# Shaping a nanobody against malonate decarboxylase subunit delta

The target is the delta subunit of malonate decarboxylase from Acidocella. Its site is a largely helical surface beside a strand, where hydrophobic side chains lie among charged ones.

Target sequence: MEQFQIRIEPARPAPGGRRLASLGVNASGNLELLVERSLPPGEAVFDIATAATGFRDLWEAVISDLCARLPVGGLHFSINDGGARPDVVGLRLMQGAALMEQPA

Starting nanobody: DVQLVESGGGLVQAGGSLGLSCAASGTSISGNFMGWYRQAPGKQREMVATSMSEDRNYYADSAKGRFTISRDNAKNTVYLQMNSLKPEDTAVYYCNYLKEERGGTAEEYWGQGTQVTVSS

Predicted structure:
Amino acid sequence: MEQFQIRIEPARPAPGGRRLASLGVNASGNLELLVERSLPPGEAVFDIATAATGFRDLWEAVISDLCARLPVGGLHFSINDGGARPDVVGLRLMQGAALMEQPA
Amino acid sequence: DVQLVESGGGLVQAGGSLGLSCAASGTSISGNFMGWYRQAPGKQREMVATSMSEDRNYYADSAKGRFTISRDNAKNTVYLQMNSLKPEDTAVYYCNYLKEERGGTAEEYWGQGTQVTVSS
């Protein structure tokens, strides 16, 4: 089990008004995600707890790619990962961001 | 009573094409995420393609350029067109549905799977 934080700044402000969204489960090959609209609109934070050790650089790469494509500023992602593959990680983060696009 | 029923699986030769369908009932897929995962024997289940909306789709690297996901909200159905199939595409293909419940929590539903076998 490994825990670390990745901060992205600058980030484009995330659209929508929803304050909180959640999805997934912390199980083998999956992840649980909570997204909160709690930060200044120019930054995003990802708190990662993962069952797989030694993959910080991979998480940074996936998150940087996501943030280059999607406006996530203002959002705080809390991730409990059971060893999901990078494609599932990217998908879950995109789904979480999409849920936050809804009105408050 | 959300139910997902996959169809269209079968045996196909390498280089061939196959179309999968997933019909949903007990729910409306409009505004929710629909997608396809696959699992080969002895391997972890992996994402293949997800329809985020009618116009926004997400593909695994292994599927880009060969597979196309689409949806028909009126028929409550999601499709996966698979072209240029390879033996490594052999797997059970599962329909996945992520439904937003009240309060911003999304719930995940799975079909029972359809077998795709690609012979060389």
């Amino acid at each position: 089990m490994e825990q670390f934080q990745i901060r992205i700044e600058p980030a484009r402000p995330a659209p929508g008004g929803r304050r909180l969204a959640s999805l997934g489960v912390n199980a083998s090959g999956n992840l649980e995600l909570l997204v909160e609209r709690s930060l200044p609109p120019g930054e995003a934070v990802f708190d990662i707890a993962t069952a797989a050790t030694g993959f910080r650089d991979l998480w940074e790469a996936v998150i940087s790619d996501l943030c280059a494509r999607l406006p996530v500023g203002g959002l705080h992602f809390s991730i409990n990962d059971g060893g999901a593959r990078p494609d599932v990680v990217g998908l879950r983060l995109m789904q979480g961001a999409a849920l936050m696009e809804q009105p408050a | 009573d959300v139910q997902l029923v996959e169809s269209g699986g079968g045996l196909v030769q390498a280089g061939g094409s196959l179309g999968l369908s997933c019909a949903a009932s007990g729910t409306s897929i409009s505004g929710n995420f629909m997608g396809w995962y696959r699992q080969a024997p002895g391997k972890q289940r992996e994402m293949v393609a997800t329809s985020m909306s009618e116009d926004r789709n997400y593909y695994a690297d292994s599927a880009k350029g060969r597979f196309t996901i689409s949806r028909d909200n009126a028929k409550n159905t999601v499709y996966l067109q698979m072209n240029s199939l390879k033996p490594e595409d052999t797997a059970v293909y599962y329909c996945n549905y992520l439904k937003e419940e009240r309060g911003g929590t999304a719930e995940e539903y799975w079909g029972q799977g359809t077998q795709v076998t690609v012979s060389s």

Residues are numbered sequentially along each chain, without an antibody scheme. All structures and binding effects here come from computation rather than experiment. Each step mutates the running best, initially the starting nanobody, and is compared with it.

## Contacts on the helix and strand

Step 1 pairs Y58S with T105S. In the binder's CDR2, Y58 rests against target G90, L91 and M94, while T105 in CDR3 hydrogen-bonds to target S22. The predicted effect is strongly negative, and the model cannot place the variant reliably. Serine keeps a hydroxyl at both positions but offers less packing surface, although either mutation could be responsible.

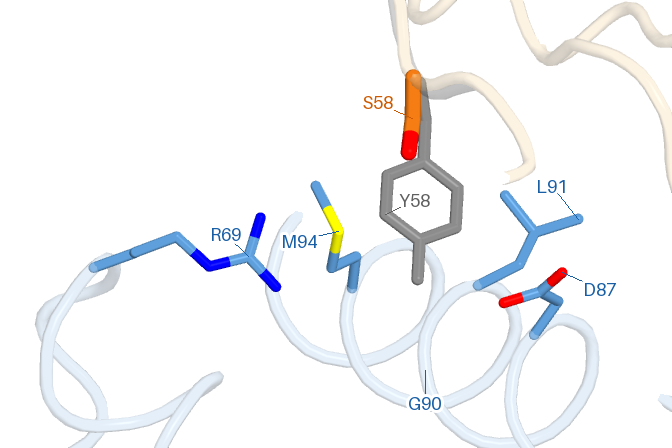
Y58S, laid onto the earlier pose near target G90, L91 and M94, with the old side chain gray, the new one orange and target residues blue. In every panel, a dashed line is a polar contact in that particular model; the text follows the consensus of the predictions, so the two can differ.

Step 2 tries G104W in CDR3, where the glycine forms a backbone-to-backbone hydrogen bond with target S22. Here the predicted effect is negative. No dependable pose emerges, perhaps because an indole is too bulky so close to the strand.

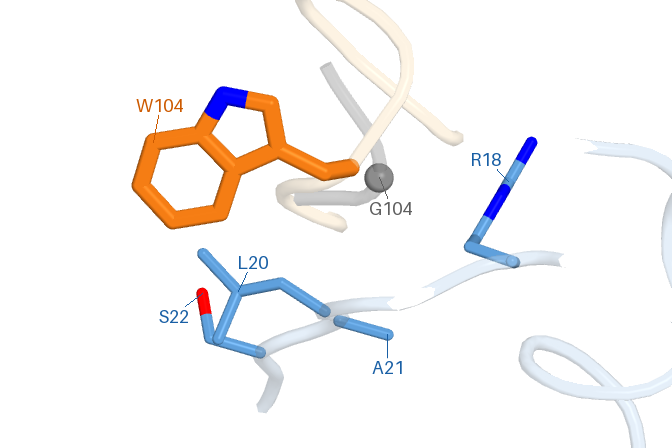
G104W beside target R18, L20, A21 and S22.

In step 3, E108K reverses the charge of a CDR3 residue that forms a salt bridge with target R92. The predicted effect is negative and large, with the binding mode left uncertain. Lysine probably turns an attraction to the arginine into repulsion.

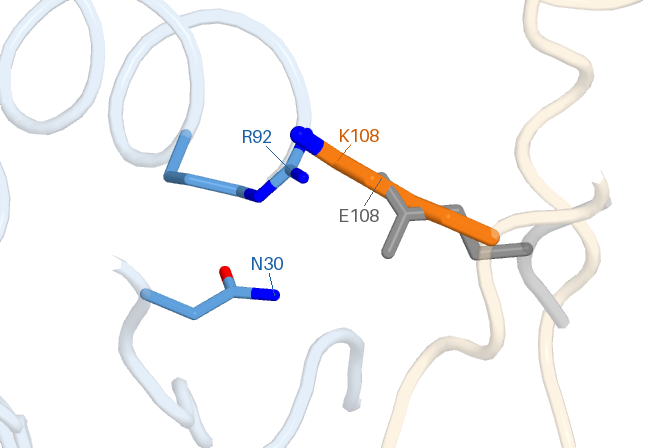
E108K, laid onto the earlier pose, with target N30 and R92.

## CDR1 and its neighbours on the helical face

Step 4 makes F33P in CDR1, replacing a ring that lies on target Q95, A98 and L99. The predicted effect is positive, and this variant becomes the running best. Proline keeps the A98 and L99 contacts as the pose shifts. Binder Q44 now meets target D87, and binder M52 reaches target E101 and Q102, while G104 loses its backbone pairing with target S22. The compact ring may let the nanobody settle differently against the helix.

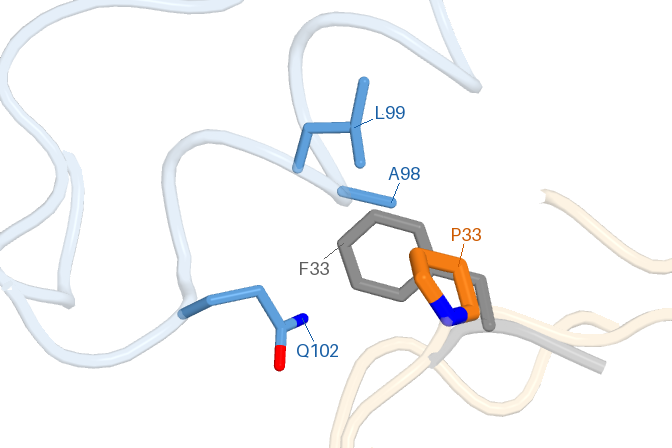
F33P with target A98, L99 and Q102, the earlier binder laid onto the variant's pose.

Step 5 combines P33F with R56L. The proline touches target A98 and L99, and R56 in CDR2 packs against and forms a salt bridge with target E101. This pair has a negative predicted effect. The pose moves again, F33 touches only target Q95, and L56 finds no lasting partner. Both the returning bulk and the missing charge may contribute.

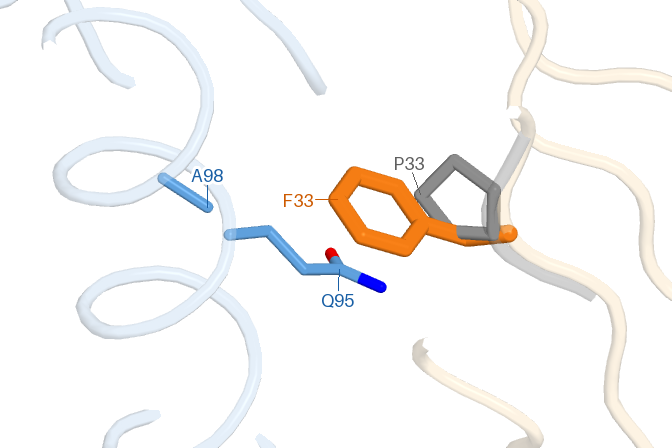
P33F with target Q95 and A98, the earlier binder laid onto the variant's pose.

Step 6 couples P33F with T105G. Besides the proline's contacts with target A98 and L99, this involves a threonine that hydrogen-bonds to target S22 and leans on S22 and L23. The predicted effect is sharply negative, leaving no trustworthy pose. Glycine removes those side-chain contacts and may loosen CDR3, but its share cannot be separated from the phenylalanine's.

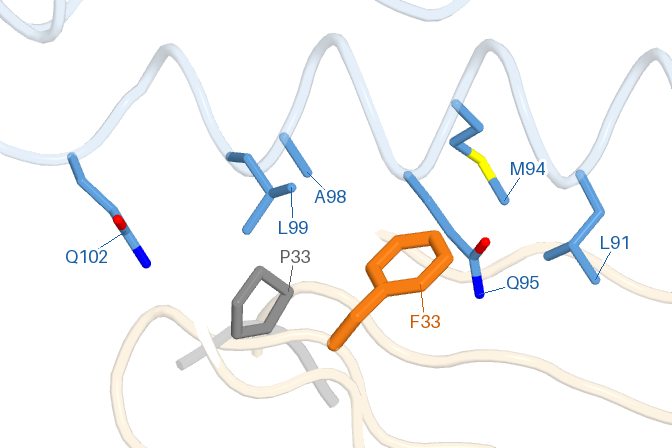
P33F among target Q95, A98, L99 and Q102.

Step 7 is Y58W, at a tyrosine that now sits against target L70. For this mutation the predicted effect is strongly negative. The complex cannot be modelled with confidence, suggesting that the space does not suit a larger, fused ring.

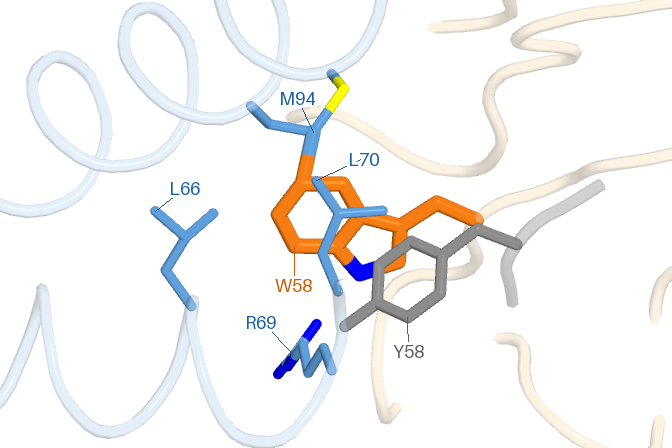
Y58W near target L66, R69, L70 and M94.

## Along CDR3

Step 8 introduces G104D and T105I. The glycine only grazes target S22, whereas the threonine hydrogen-bonds to it and contacts S22 and L23. The predicted effect is neutral, so the running best stays. D104 gains a salt bridge to target R18, packing on L20 and backbone hydrogen bonds to R18 and S22. I105, lacking a hydroxyl, just brushes S22. Gains and losses may cancel.

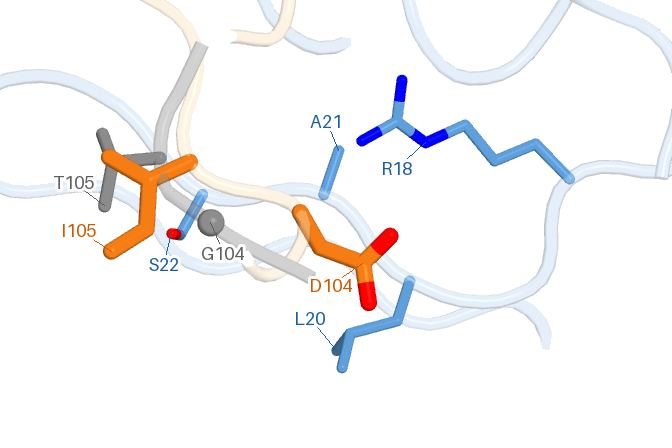
G104D and T105I with target R18, L20, A21 and S22, the earlier binder laid onto the variant's pose.

Step 9, L98F, enlarges a binder leucine nestled against target Q95 and L99. A large negative effect is predicted, with no reliable placement. Phenylalanine is also hydrophobic, so the likely difficulty is fitting its rigid, flat ring where a branched chain sat.

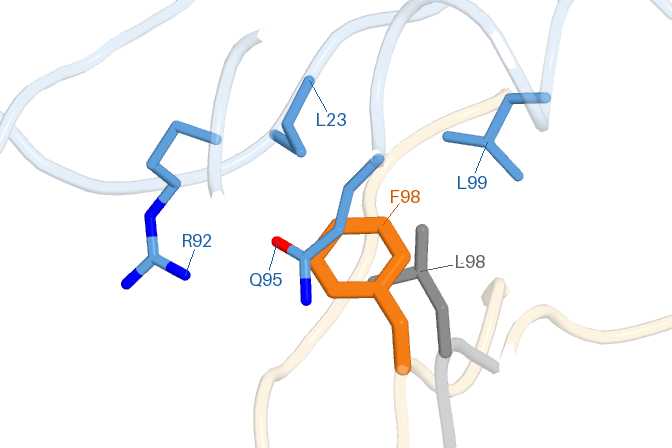
L98F among target L23, R92, Q95 and L99.

Step 10 tests N96R at the base of CDR3, where the asparagine hydrogen-bonds to target Q95. The predicted effect proves strongly negative, and the pose is unresolved. Arginine may crowd this spot, and it would bring positive charge near target R92.

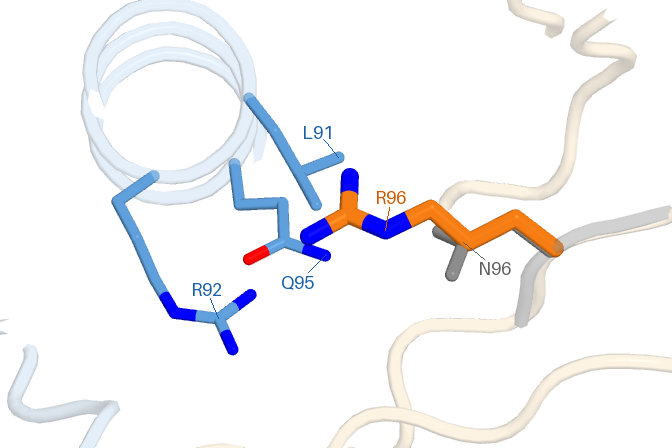
N96R, laid onto the earlier pose, with target L91, R92 and Q95.

## Around the end of the helix

Step 11 makes two CDR2 mutations, M52N and Y58H. The methionine contacts target M94, A98 and E101 and has a backbone hydrogen bond to Q102; the tyrosine touches target L70. Together they have a positive predicted effect, and both enter the running best. N52 packs against target A98 and E101, H58 against target L70, P71 and E101, and each hydrogen-bonds to E101. Binder R56 adds a bond to E101's backbone, and binder M47 picks up target M94, though T105 loses its packing. Surrounding the glutamate with hydrogen-bond donors plausibly helps, but neither mutation can be credited alone.

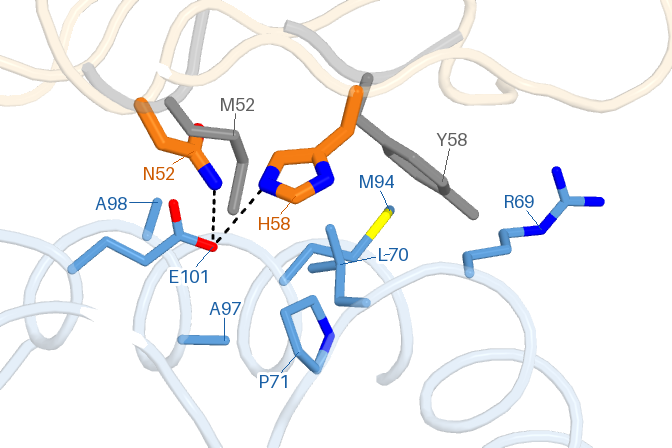
M52N and Y58H with target L70, P71, M94, A98 and E101.

Step 12 joins P33V to N96W. The proline lies against target A98, L99 and Q102, while the asparagine now scarcely reaches target Q95. The predicted effect is heavily negative. V33 keeps A98 and Q102 but loses L99, and W96 packs against Q95. These modest contact changes do not explain so large a drop.

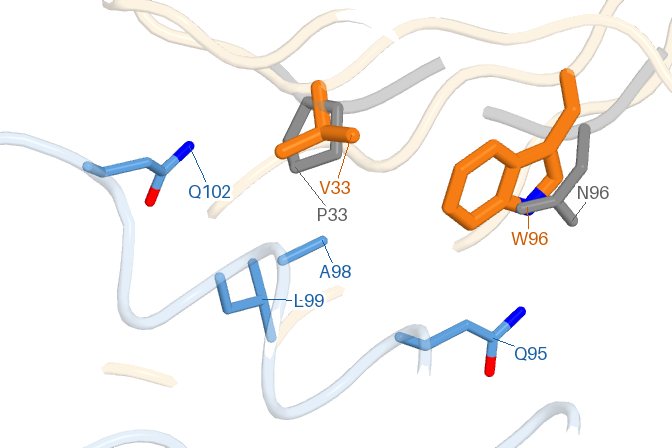
P33V and N96W with target Q95, A98, L99 and Q102.

Step 13 brings R56W. The arginine rests on target P15 and E101, with a salt bridge to the glutamate and a hydrogen bond to its backbone. The predicted effect is negative by a wide margin, and no convincing pose remains. Tryptophan cannot supply the charge pairing, which is the likeliest cost.

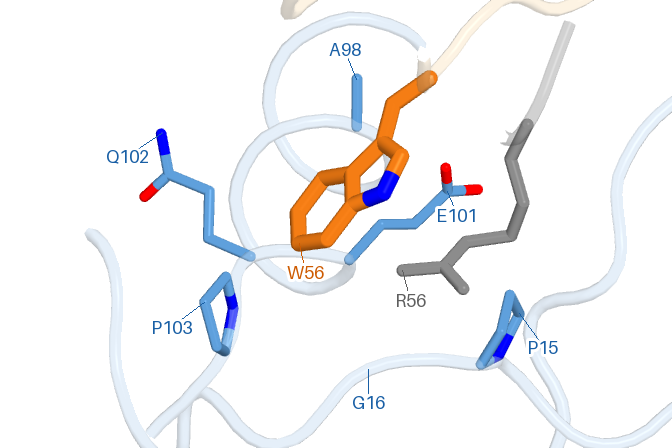
R56W near target P15, G16, E101 and Q102.

## The flanks of the site

Step 14 adds two acids, N32D and G104D. N32 in CDR1 skims target Q102, and G104 has a backbone hydrogen bond to target S22. The predicted effect is essentially nil, and neither is kept. D32 remains marginal, while D104 again forms a salt bridge with target R18, touches L20 and pairs with the S22 backbone. Extra contacts need not improve a design; burying an aspartate may cost as much as it returns.

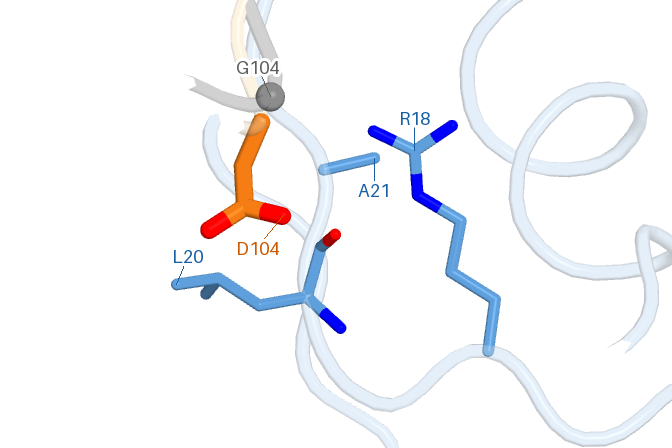
G104D beside target R18, L20 and A21.

Step 15 applies A106S and E108N in CDR3. The alanine pairs with the backbone of target S22 and touches L99; the glutamate forms a salt bridge with target R92 and a hydrogen bond to Q95. Their predicted effect is strongly negative. The bonds from these positions to S22 and Q95 survive, but the L99 contact and salt bridge vanish, as does binder T105's bond to S22. Losing the charge pair would fit step 3, though serine's polarity may also matter.

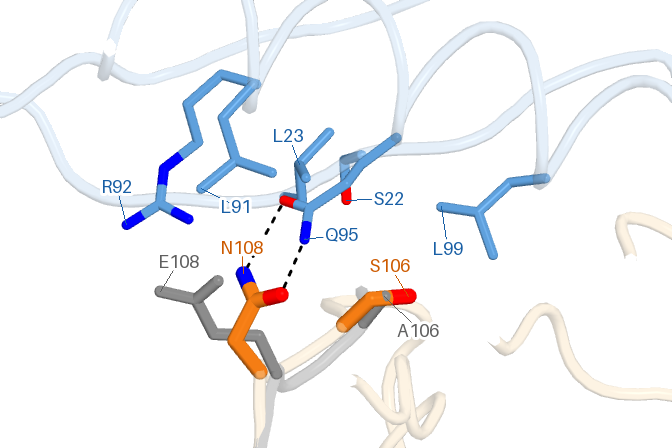
A106S and E108N with target S22, L23, R92, Q95 and L99.

Step 16 combines G31Y with R56F. G31 in CDR1 has a backbone hydrogen bond to target Q102, and R56 touches target P15 and holds E101. The predicted effect is a large negative one. The pose shifts, and neither new ring makes a steady contact. The tyrosine's role is unclear, but every uncharged replacement tried at 56 has accompanied a decline.

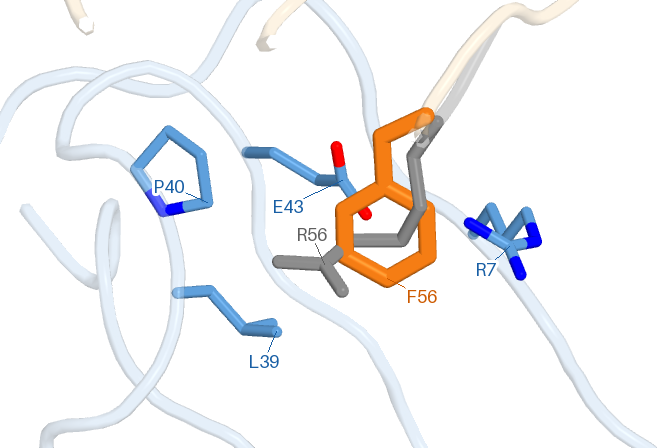
R56F with target R7, L39, P40 and E43, the earlier binder laid onto the variant's pose.

Step 17 pairs H58Y with N96Q. The histidine contacts target L70, P71 and E101 and hydrogen-bonds to E101, while the asparagine hardly touches target Q95. The predicted effect is positive, and both mutations are carried forward. Y58 makes the same contacts as histidine, and Q96 is still barely in reach of Q95. Elsewhere, binder E100 gains packing on target L99 and T105 on target L23, while G31 loses its bond to target Q102. The mutated residues' own contacts do not explain the gain, which may reflect slightly better seating of CDR3.

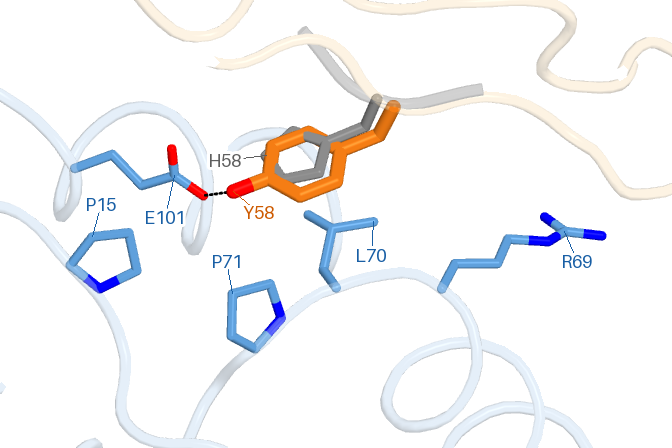
H58Y with target P15, R69, L70, P71 and E101.

## What this target wants

The overall best is the design from step 17. It differs from the start by F33P, M52N and N96Q, with tyrosine restored at 58. It is predicted to be far better than the starting nanobody, and its interface is modelled with confidence.

Final nanobody: DVQLVESGGGLVQAGGSLGLSCAASGTSISGNPMGWYRQAPGKQREMVATSNSEDRNYYADSAKGRFTISRDNAKNTVYLQMNSLKPEDTAVYYCQYLKEERGGTAEEYWGQGTQVTVSS

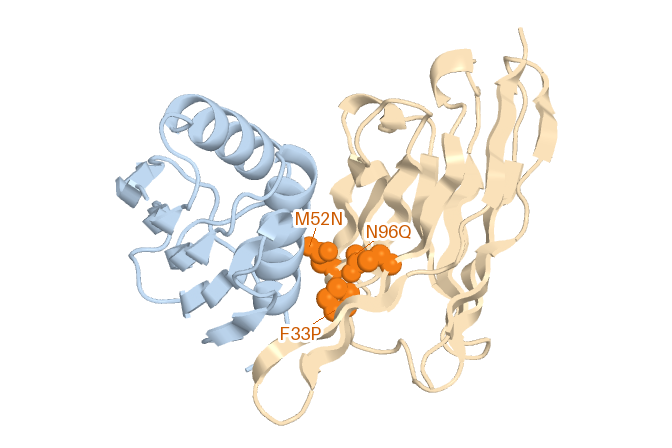
The final complex, with the target pale blue, the binder pale orange and side chains that differ from the start as orange spheres.

The predictions favor a binder that answers the target's charges: R56 facing target E101, and E108 facing target R92. Binder E100 also pairs with target R18, although it was never varied. Around target E101, they favor hydrogen-bond donors, with asparagine at binder position 52 and a single polar ring, tyrosine or histidine, at 58, which also covers target L70 and P71.

Against the helix, the predictions favor compact shapes: proline at binder position 33, leucine at 98 and a modest amide at 96. Binder T105 and A106 hold the strand at target S22, and framework residues Y37, M47 and W110 cover target L91 and M94. Aspartate at binder position 104 appears tolerated, without a clear benefit.

The changes to avoid, according to these predictions, are removing the charges at binder positions 56 and 108 and adding bulk at 33, 58, 96, 98 or 104. No variant that introduced tryptophan or phenylalanine improved on the running best.